Researcher: The site on this Peptidase C39 domain-containing protein from an Acidobacteriota bacterium mixes aromatic, aliphatic and charged side chains. How can a nanobody cover the greasy parts while satisfying the polar ones?

The target is: MHLLGTILVACTLSSVLSAQGTGTTSPGEVPGGDASDNGVWLDVPFFPQRENGCGASSLAMVIQYWKSPPAGDPDVIFSSLYSEEQQGIPASRLTEYLEANGFHAFTFRGDLSEAKKHLLKGRPLIVSLKRSTLHYVVVVGFDEQEKVVLLNDPAVKKLSKMDEREFLKSWKPTDHWTLLAVPDGTLQ

The starting nanobody, numbered sequentially like the target, is: QVQLVESGGGLVQAGGSLRLSCAASGLTFSDYTMGWFRQAPGKEREFVAAITWDGSTKYADSVKGRFTISRDNSKNTQYLQMNSLKPEDTAVYYCAAALGRALGTSRAYAYWGQGTQVTVSS

Structure prediction before any mutation:
């Protein structure tokens, strides 16, 4: 049975009835910061999500990694893409938005080794993870010594570290869903 | 054809100052992050400084407070002001350009200059 028509990611904030503490919480500095074969940390801007807004925040972060504002305004993206009827943002709208705004967008089944090659080339990735719910995050780096993937998680914080094993476990239920966006002309 | 041309290298006394320039042609300069990398004899190439199109900067820890990167988009040129130079700063300095905010990741830089020698004598 094929479930290929529509992929809907509804991004709920995981909390225990407490208001999601806002405020960007910076983790401790990632060792190295600069790129090497042992790791990389891309300077991807951070935008916390509103309820059901992880797709819009993830797009905004990637777009503003490549282009200056006003490109990639997270509120404009949310208003443009959010479907009240579907209570979320369909995955196809992410790629359509990027293509309409000067990017080539590629969706594929990711592989951690290939993801690291993209990161070393300065290419952040949007991935869909499943922990309690389906959730979009931006992969912004990795550290081979600590065996972590570095994420901008719009529901949590900038530069969240995730153990590679935990990352793979969370990525597998989405069939390693991955979106690569690059500006037009980058792939000449 | 993209070209990045460094200038301003040379021999300088420890404690002195030098200003490197990198003129770019064949690209839309305002779309690029510009960087400086250096390679000393017998060492791996290392990141020095980078500046995005909107002026955000990053420096290697070894040069913070002594080096200043800047850019003039109207002249398609970036600069590296190097103050309080030390013999350890002796290296070939390379200008580089990348799309995006890749800052310190050398593999993200698509275009490279030929390099300019900086030698700091004691």
């Amino acid at each position: 049975m094929h479930l290929l028509g529509t992929i809907l990611v509804a991004c709920t904030l995981s909390s225990v009835l407490s208001a999601q503490g806002t405020g960007t919480t910076s983790p401790g500095e990632v060792p190295g910061g600069d790129a090497s074969d042992n790791g990389v940390w891309l300077d991807v801007p951070f935008f916390p999500q509103r309820e059901n807004g992880c797709g819009a925040s993830s797009l905004a972060m990637v777009i503003q990694y490549w282009k200056s504002p006003p490109a990639g305004d997270p509120d404009v993206i949310f208003s443009s893409l959010y479907s009240e009827e579907q209570q979320g943002i369909p995955a196809s709208r992410l790629t359509e938005y990027l293509e309409a705004n000067g990017f080539h967008a590629f969706t594929f089944r990711g592989d951690l080794s290939e993801a690291k090659k993209h990161l070393l080339k300065g290419r952040p990735l949007i991935v869909s993870l499943k922990r309690s719910t389906l959730h979009y995050v931006v992969v912004v780096g990795f550290d081979e010594q600590e065996k972590v993937v570095l994420l901008n998680d719009p529901a949590v914080k900038k530069l969240s570290k995730m153990d590679e094993r935990e990352f793979l476990k969370s990525w597998k239920p989405t069939d390693h869903w991955t979106l690569l966006a690059v500006p037009d002309g980058t792939l000449q | 054809q993209v070209q990045l041309v460094e200038s301003g290298g040379g021999l300088v006394q420890a404690g002195g100052s030098l200003r490197l320039s990198c003129a770019a042609s064949g690209l839309t300069f305002s779309d690029y992050t510009m960087g400086w990398f250096r390679q000393a004899p017998g060492k791996e190439r290392e990141f020095v400084a980078a500046i995005t199109w909107d002026g955000s900067t990053k420096y290697a820890d070894s040069v913070k407070g002594r080096f200043t990167i800047s850019r003039d988009n109207s002249k398609n040129t970036q600069y590296l002001q190097m103050n309080s130079l030390k013999p350890e700063d002796t290296a070939v300095y390379y200008c580089a350009a990348a799309l995006g905010r890749a800052l310190g990741t050398s593999r993200a830089y698509a275009y490279w200059g030929q390099g300019t020698q900086v030698t700091v004598s004691s």

Modeller: Every structure and binding outcome here is predicted, not measured. Initially, the nanobody's CDR2 and CDR3 loops meet the target around its helical Tyr65 and Trp66, with salt bridges to its Asp37 and Asp43.

Researcher: Is G100L, in CDR3, worth pursuing?

Modeller: No, predicted binding is far worse. Gly100 only grazes the target's Tyr65 and Trp66, yet with leucine no reliable pose emerges. The loop may need glycine's small size or backbone freedom.

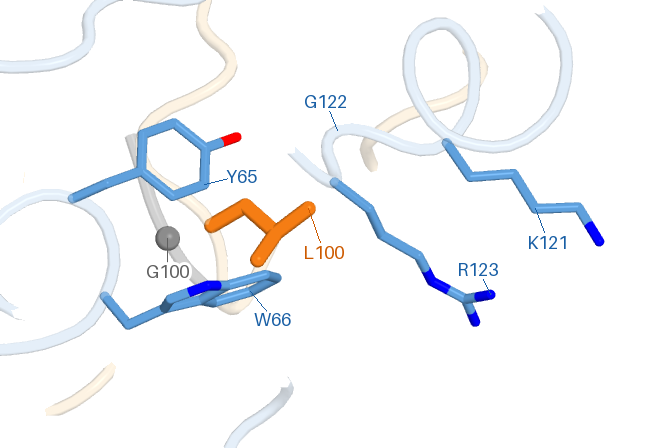
G100L overlaid on the earlier pose near target Tyr65 and Trp66, with the old side chain gray, the new orange and target residues blue. The close-ups each come from a single predicted structure, whose polar contacts are dashed; the text follows the consensus of the predictions, so the two can differ.

Researcher: Does L103F/S106R, both in CDR3, weaken or strengthen the grip?

Modeller: It strengthens the predicted grip and becomes the running best. Leu103 lies against the target's Asp43, while Phe103 also covers Val30 and Gly33, plausibly thanks to its broad ring. Position 106 makes no lasting contact either way, but the swaps come together, so neither gets sole credit.

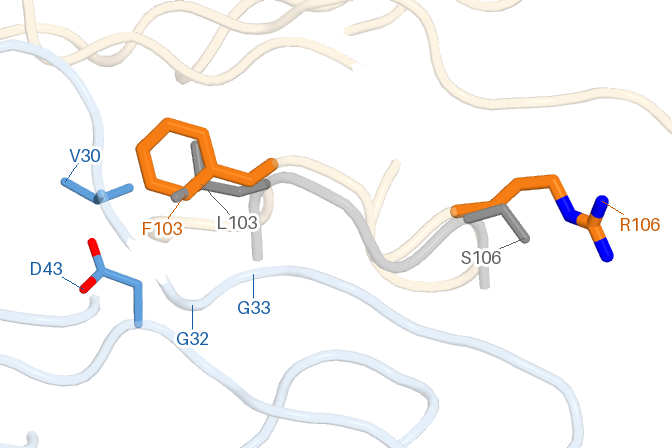
L103F/S106R with target Val30, Gly33 and Asp43.

Researcher: R101L would impair recognition. True?

Modeller: True, predicted recognition falls sharply, with no dependable pose. In CDR3, Arg101 forms a salt bridge with the target's Asp43, rests against Pro45 and Tyr65, and shares a backbone hydrogen bond with Tyr65. Leucine probably lacks the necessary charge and reach.

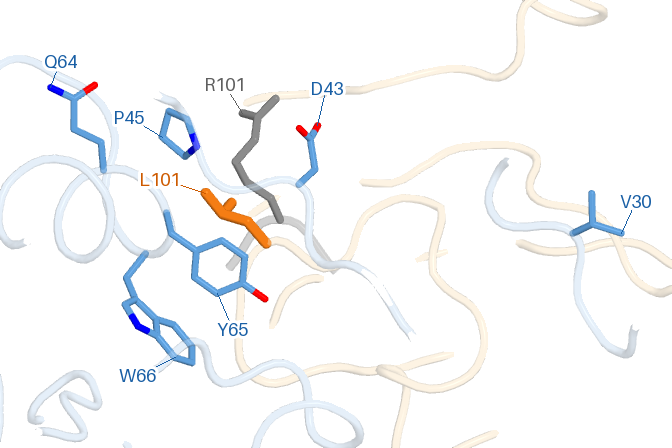
R101L with target Asp43, Pro45 and Tyr65.

Researcher: Would Y59H, beside the CDR2 tip, leave binding unaffected?

Modeller: No, predicted binding rises, and this mutant becomes the running best. Tyr59 just brushes the target's Glu29, whereas His59 hydrogen-bonds to it through both backbone and side chain. The smaller, polar ring seems to suit that acidic loop residue.

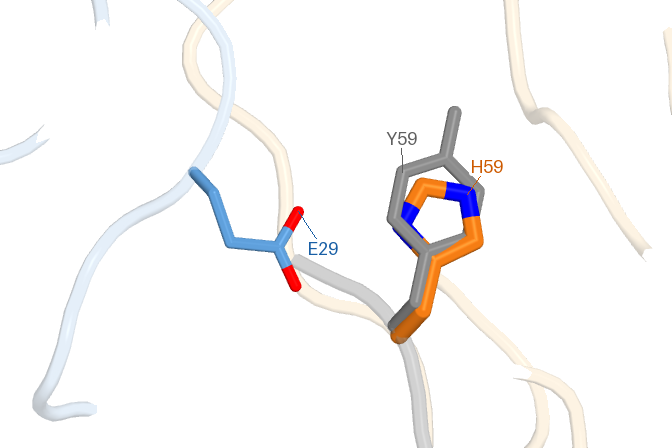
Y59H with target Glu29.

Researcher: Is L99M/R107L, in CDR3, worth pursuing?

Modeller: Not for binding, which is predicted to stay about level, so neither swap is kept. Met99 retains leucine's contacts with the target's Trp66 and Pro183 and adds Thr186. Leu107 leans on the target's Lys121, as arginine does.

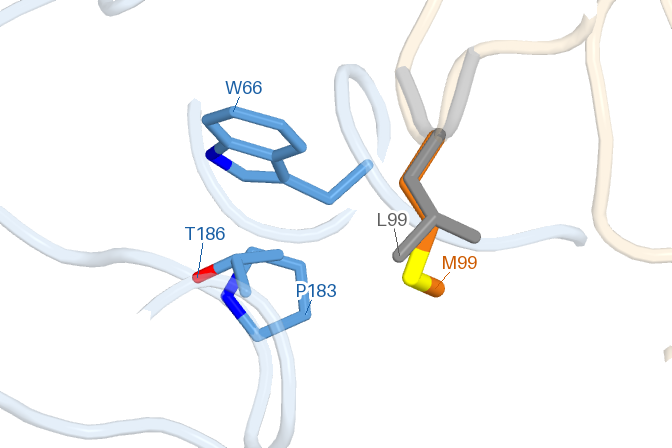
L99M with target Trp66, Pro183 and Thr186.

Researcher: Does W53Q/G100Y weaken or strengthen the grip?

Modeller: It greatly weakens the predicted grip, leaving no trustworthy pose. In CDR2, Trp53 lies across the target's Trp66, Lys67 and Ser68, a surface glutamine would cover less well. However, replacing the binder's Gly100 may alone suffice, as with leucine.

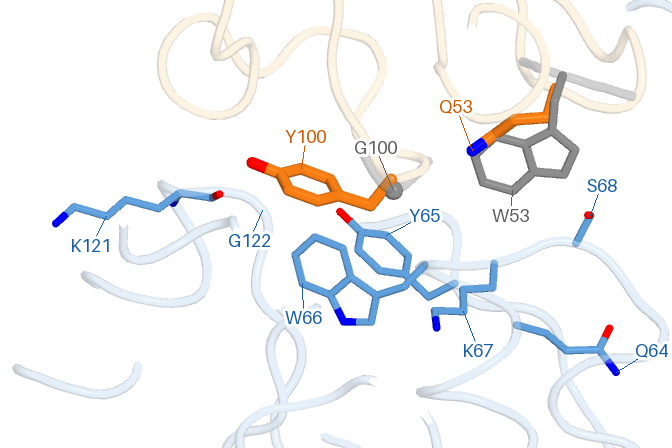
W53Q/G100Y overlaid on the earlier pose near target Tyr65, Trp66, Lys67 and Ser68.

Researcher: L99D/F103D would impair recognition. True?

Modeller: True, predicted recognition is far worse, and the complex cannot be placed reliably. Leu99 loses its packing role at the target's Trp66 and Pro183, and Phe103 at Val30, Gly33 and Asp43. Burying carboxylates there, one beside another acid, is probably costly, though their shares are inseparable.

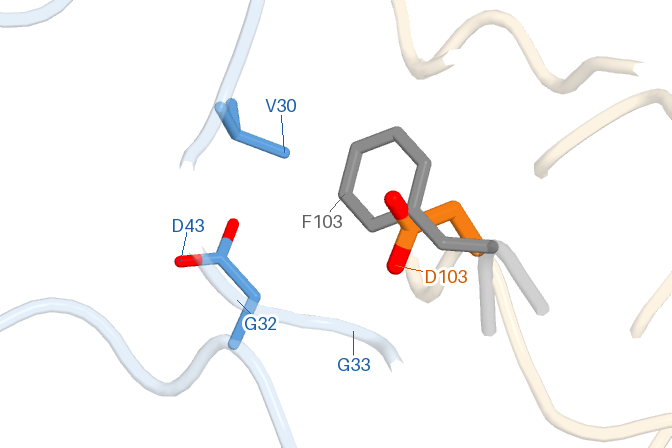
F103D overlaid on the earlier pose near target Val30, Gly33 and Asp43.

Researcher: Would R107L alone leave binding unaffected?

Modeller: Yes, predicted binding is essentially unchanged, and the running best stands. Leucine keeps arginine's contact with the target's Lys121 and adds Leu120, so positive charge seems dispensable here.

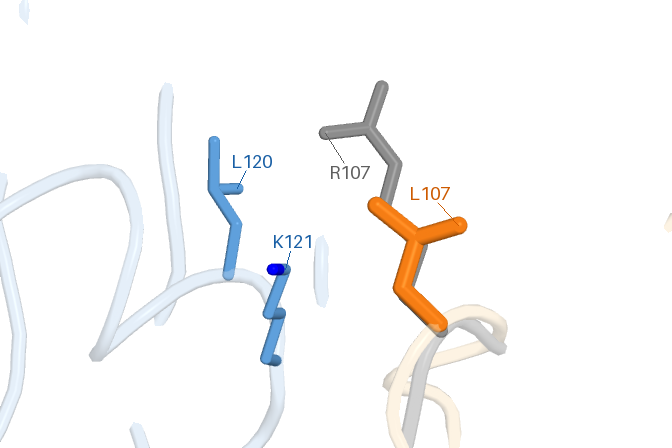
R107L with target Leu120 and Lys121.

Researcher: Is F103M/R107E worth pursuing?

Modeller: No, predicted binding is worse. Met103 holds the target's Val30 but gives up the ring's contacts with Gly33 and Asp43. Glu107 only skims the target's Leu120 and Lys121, despite the lysine's opposite charge. Either loss of packing could be responsible.

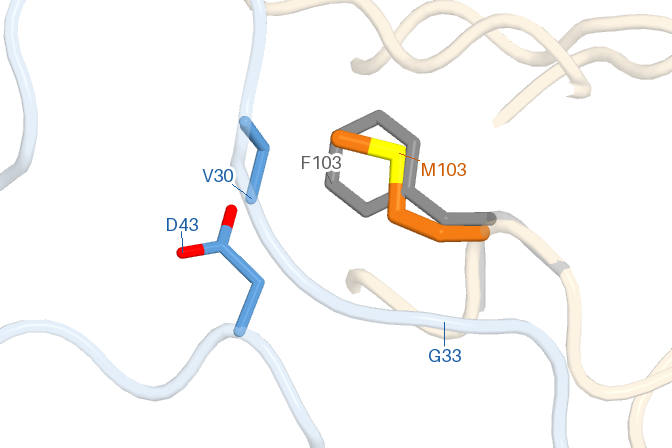
F103M with target Val30, Gly33 and Asp43.

Researcher: Does S56K, in CDR2, weaken or strengthen the grip?

Modeller: It weakens the predicted grip. Ser56 lightly touches the target's Pro27, Gly28 and Val30. Lysine settles against Val30, but the binder's Lys58 loses its hydrogen bond to the backbone of target Pro31. The longer side chain may disturb how these loops meet.

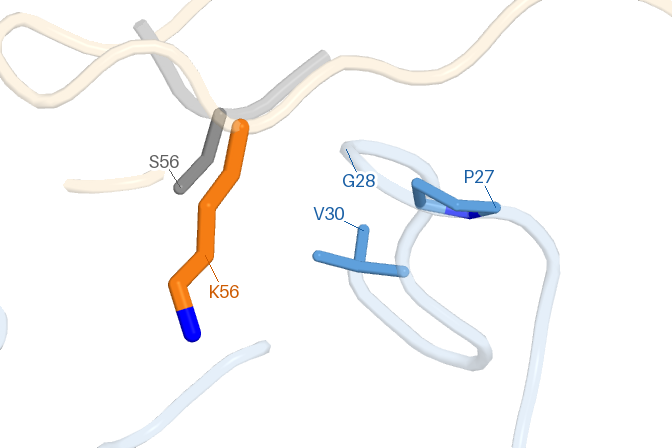
S56K with target Pro27, Gly28 and Val30.

Researcher: H59Y/A102I would impair recognition. True?

Modeller: True, predicted recognition drops steeply. Restoring tyrosine removes the hydrogen bonds to target Glu29. In CDR3, Ile102 presses on the target's Tyr65, which alanine scarcely reaches, while the binder's Lys58 loses target Pro31 and Phe103 loses target Gly33. The reversion probably hurts, but isoleucine's share is unresolved.

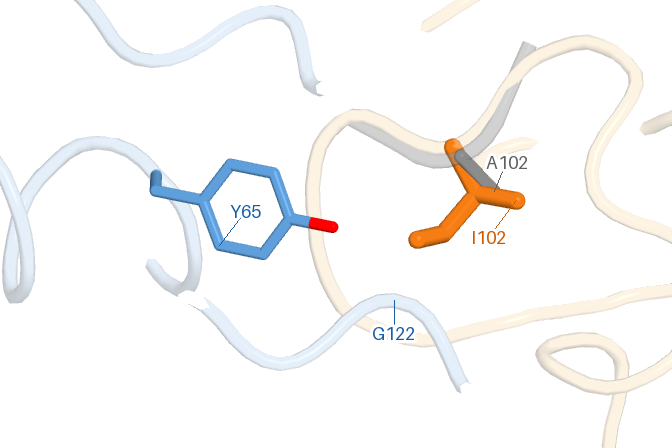
A102I with target Tyr65 and Gly122.

Researcher: Would T52S, in CDR2, leave binding unaffected?

Modeller: No, predicted binding rises, giving a new running best. Neither residue touches the target consistently, but the binder's Lys58 gains hydrogen bonds to the backbone of target Val30 and Gly32. Removing a methyl group may let CDR2 settle more favorably.

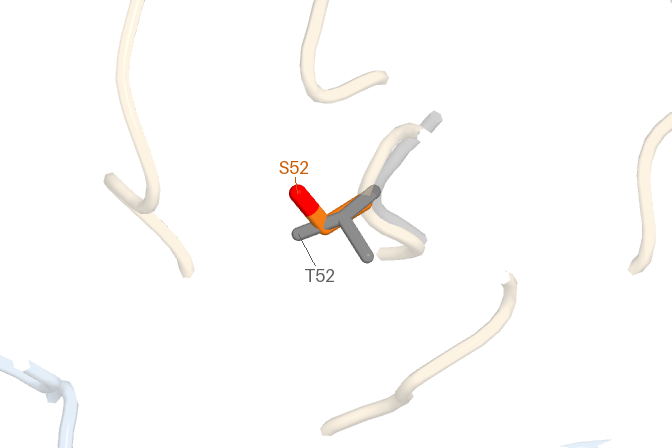
T52S, with no target residue close enough to draw.

Researcher: Is S56G/F103W worth pursuing?

Modeller: No, predicted binding is far worse. Trp103 keeps phenylalanine's contacts and adds a hydrogen bond to target Asp43, but Gly56 no longer brushes target Val30, and the binder's Lys58 loses its hold on target Val30 and Pro31. A looser CDR2 or an oversized ring could be responsible.

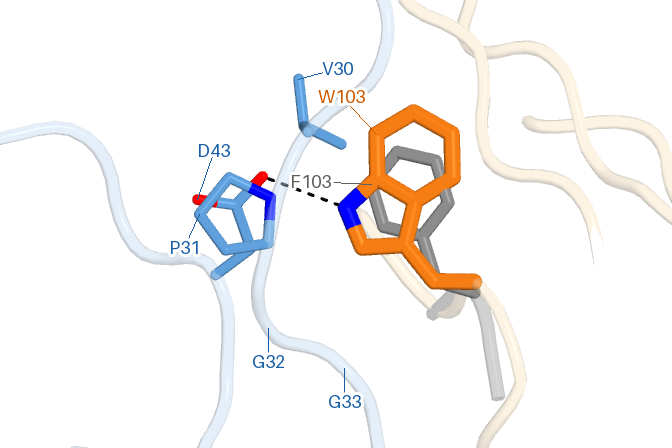
F103W with target Val30, Pro31, Gly33 and Asp43.

Researcher: Does L99I weaken or strengthen the grip?

Modeller: It weakens the predicted grip. Isoleucine trades the target's Trp66 and Pro183 for Thr186, and the binder's Phe103 and Gly104 both lose target Gly33. Branching next to the backbone may shift CDR3, which would fit the apparent tolerance of methionine.

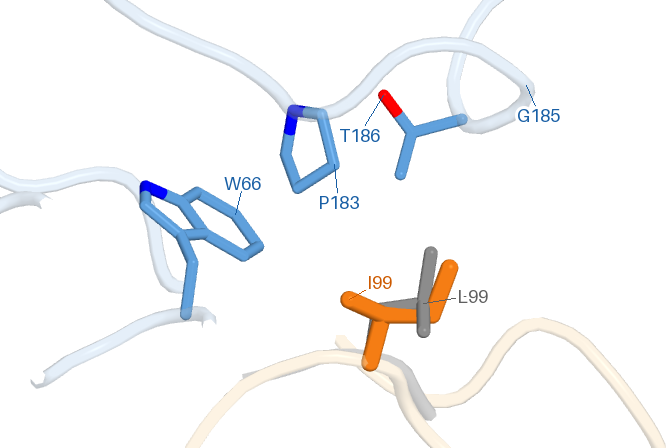
L99I with target Trp66, Pro183 and Thr186.

Researcher: A108W, in CDR3, would impair recognition. True?

Modeller: True, predicted recognition is much poorer. Alanine hardly reaches the target's Lys121 and Gly122. Tryptophan packs against both, plus Gly33, Val40, Leu42 and Leu120, and hydrogen-bonds to Leu120's backbone. Yet the binder's Lys58 loses its bonds to target Val30 and Pro31, so the bulk may displace the nanobody.

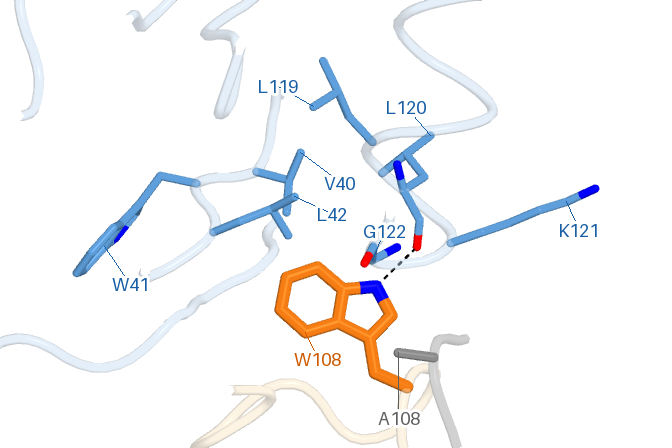
A108W with target Val40, Leu42, Leu120, Lys121 and Gly122.

Researcher: Would L99Y/R101P leave binding unaffected?

Modeller: No, predicted binding plunges, with no credible pose. Proline cannot reproduce Arg101's salt bridge to target Asp43 and constrains the backbone that pairs with target Tyr65. Tyrosine may also crowd the target's Trp66 and Pro183, where leucine fits, but its effect is not isolated.

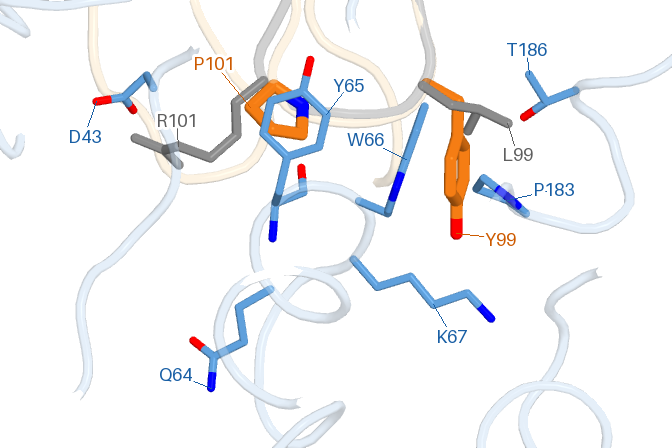
L99Y/R101P overlaid on the earlier pose near target Asp43, Tyr65, Trp66 and Pro183.

Researcher: Which design comes out best overall?

Modeller: The one carrying T52S/Y59H/L103F/S106R, with a confidently modelled interface and far better predicted binding than the start.

Its sequence is: QVQLVESGGGLVQAGGSLRLSCAASGLTFSDYTMGWFRQAPGKEREFVAAISWDGSTKHADSVKGRFTISRDNSKNTQYLQMNSLKPEDTAVYYCAAALGRAFGTRRAYAYWGQGTQVTVSS

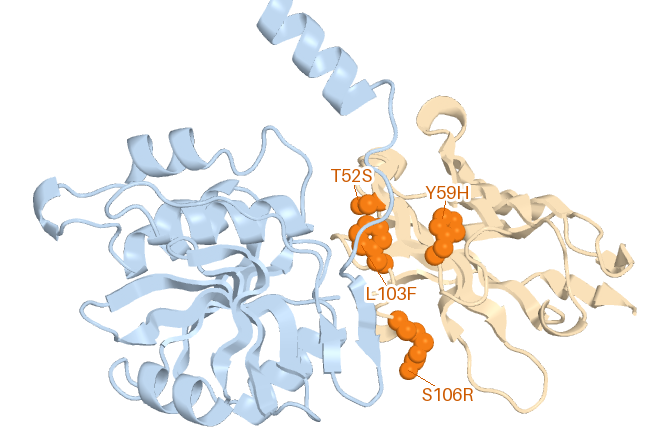
The final complex, target pale blue and binder pale orange, with side chains that differ from the start as orange spheres.

Researcher: What does this target want from a binder?

Modeller: In CDR3, the predictions favor arginine at 101 for the target's Asp43 and Tyr65, glycine at 100, leucine or possibly methionine at 99 against target Trp66 and Pro183, and phenylalanine at 103 over target Val30 and Gly33. Position 107 accepts arginine or leucine.

Around CDR2, they favor serine at 52 and histidine at 59 for target Glu29. The binder's Thr57 and Lys58 hydrogen-bond along the target's backbone from Gly28 to Gly32, Lys58 also pairs with target Asp34, and the binder's Trp53 covers target Lys67 and Ser68.

They disfavor bulk at binder positions 100 and 108, lysine at 56, isoleucine at 99, and acids placed together at 99 and 103. Extra contacts at one position can come with weaker predicted binding, especially when Lys58 loses its hold on the target's loop.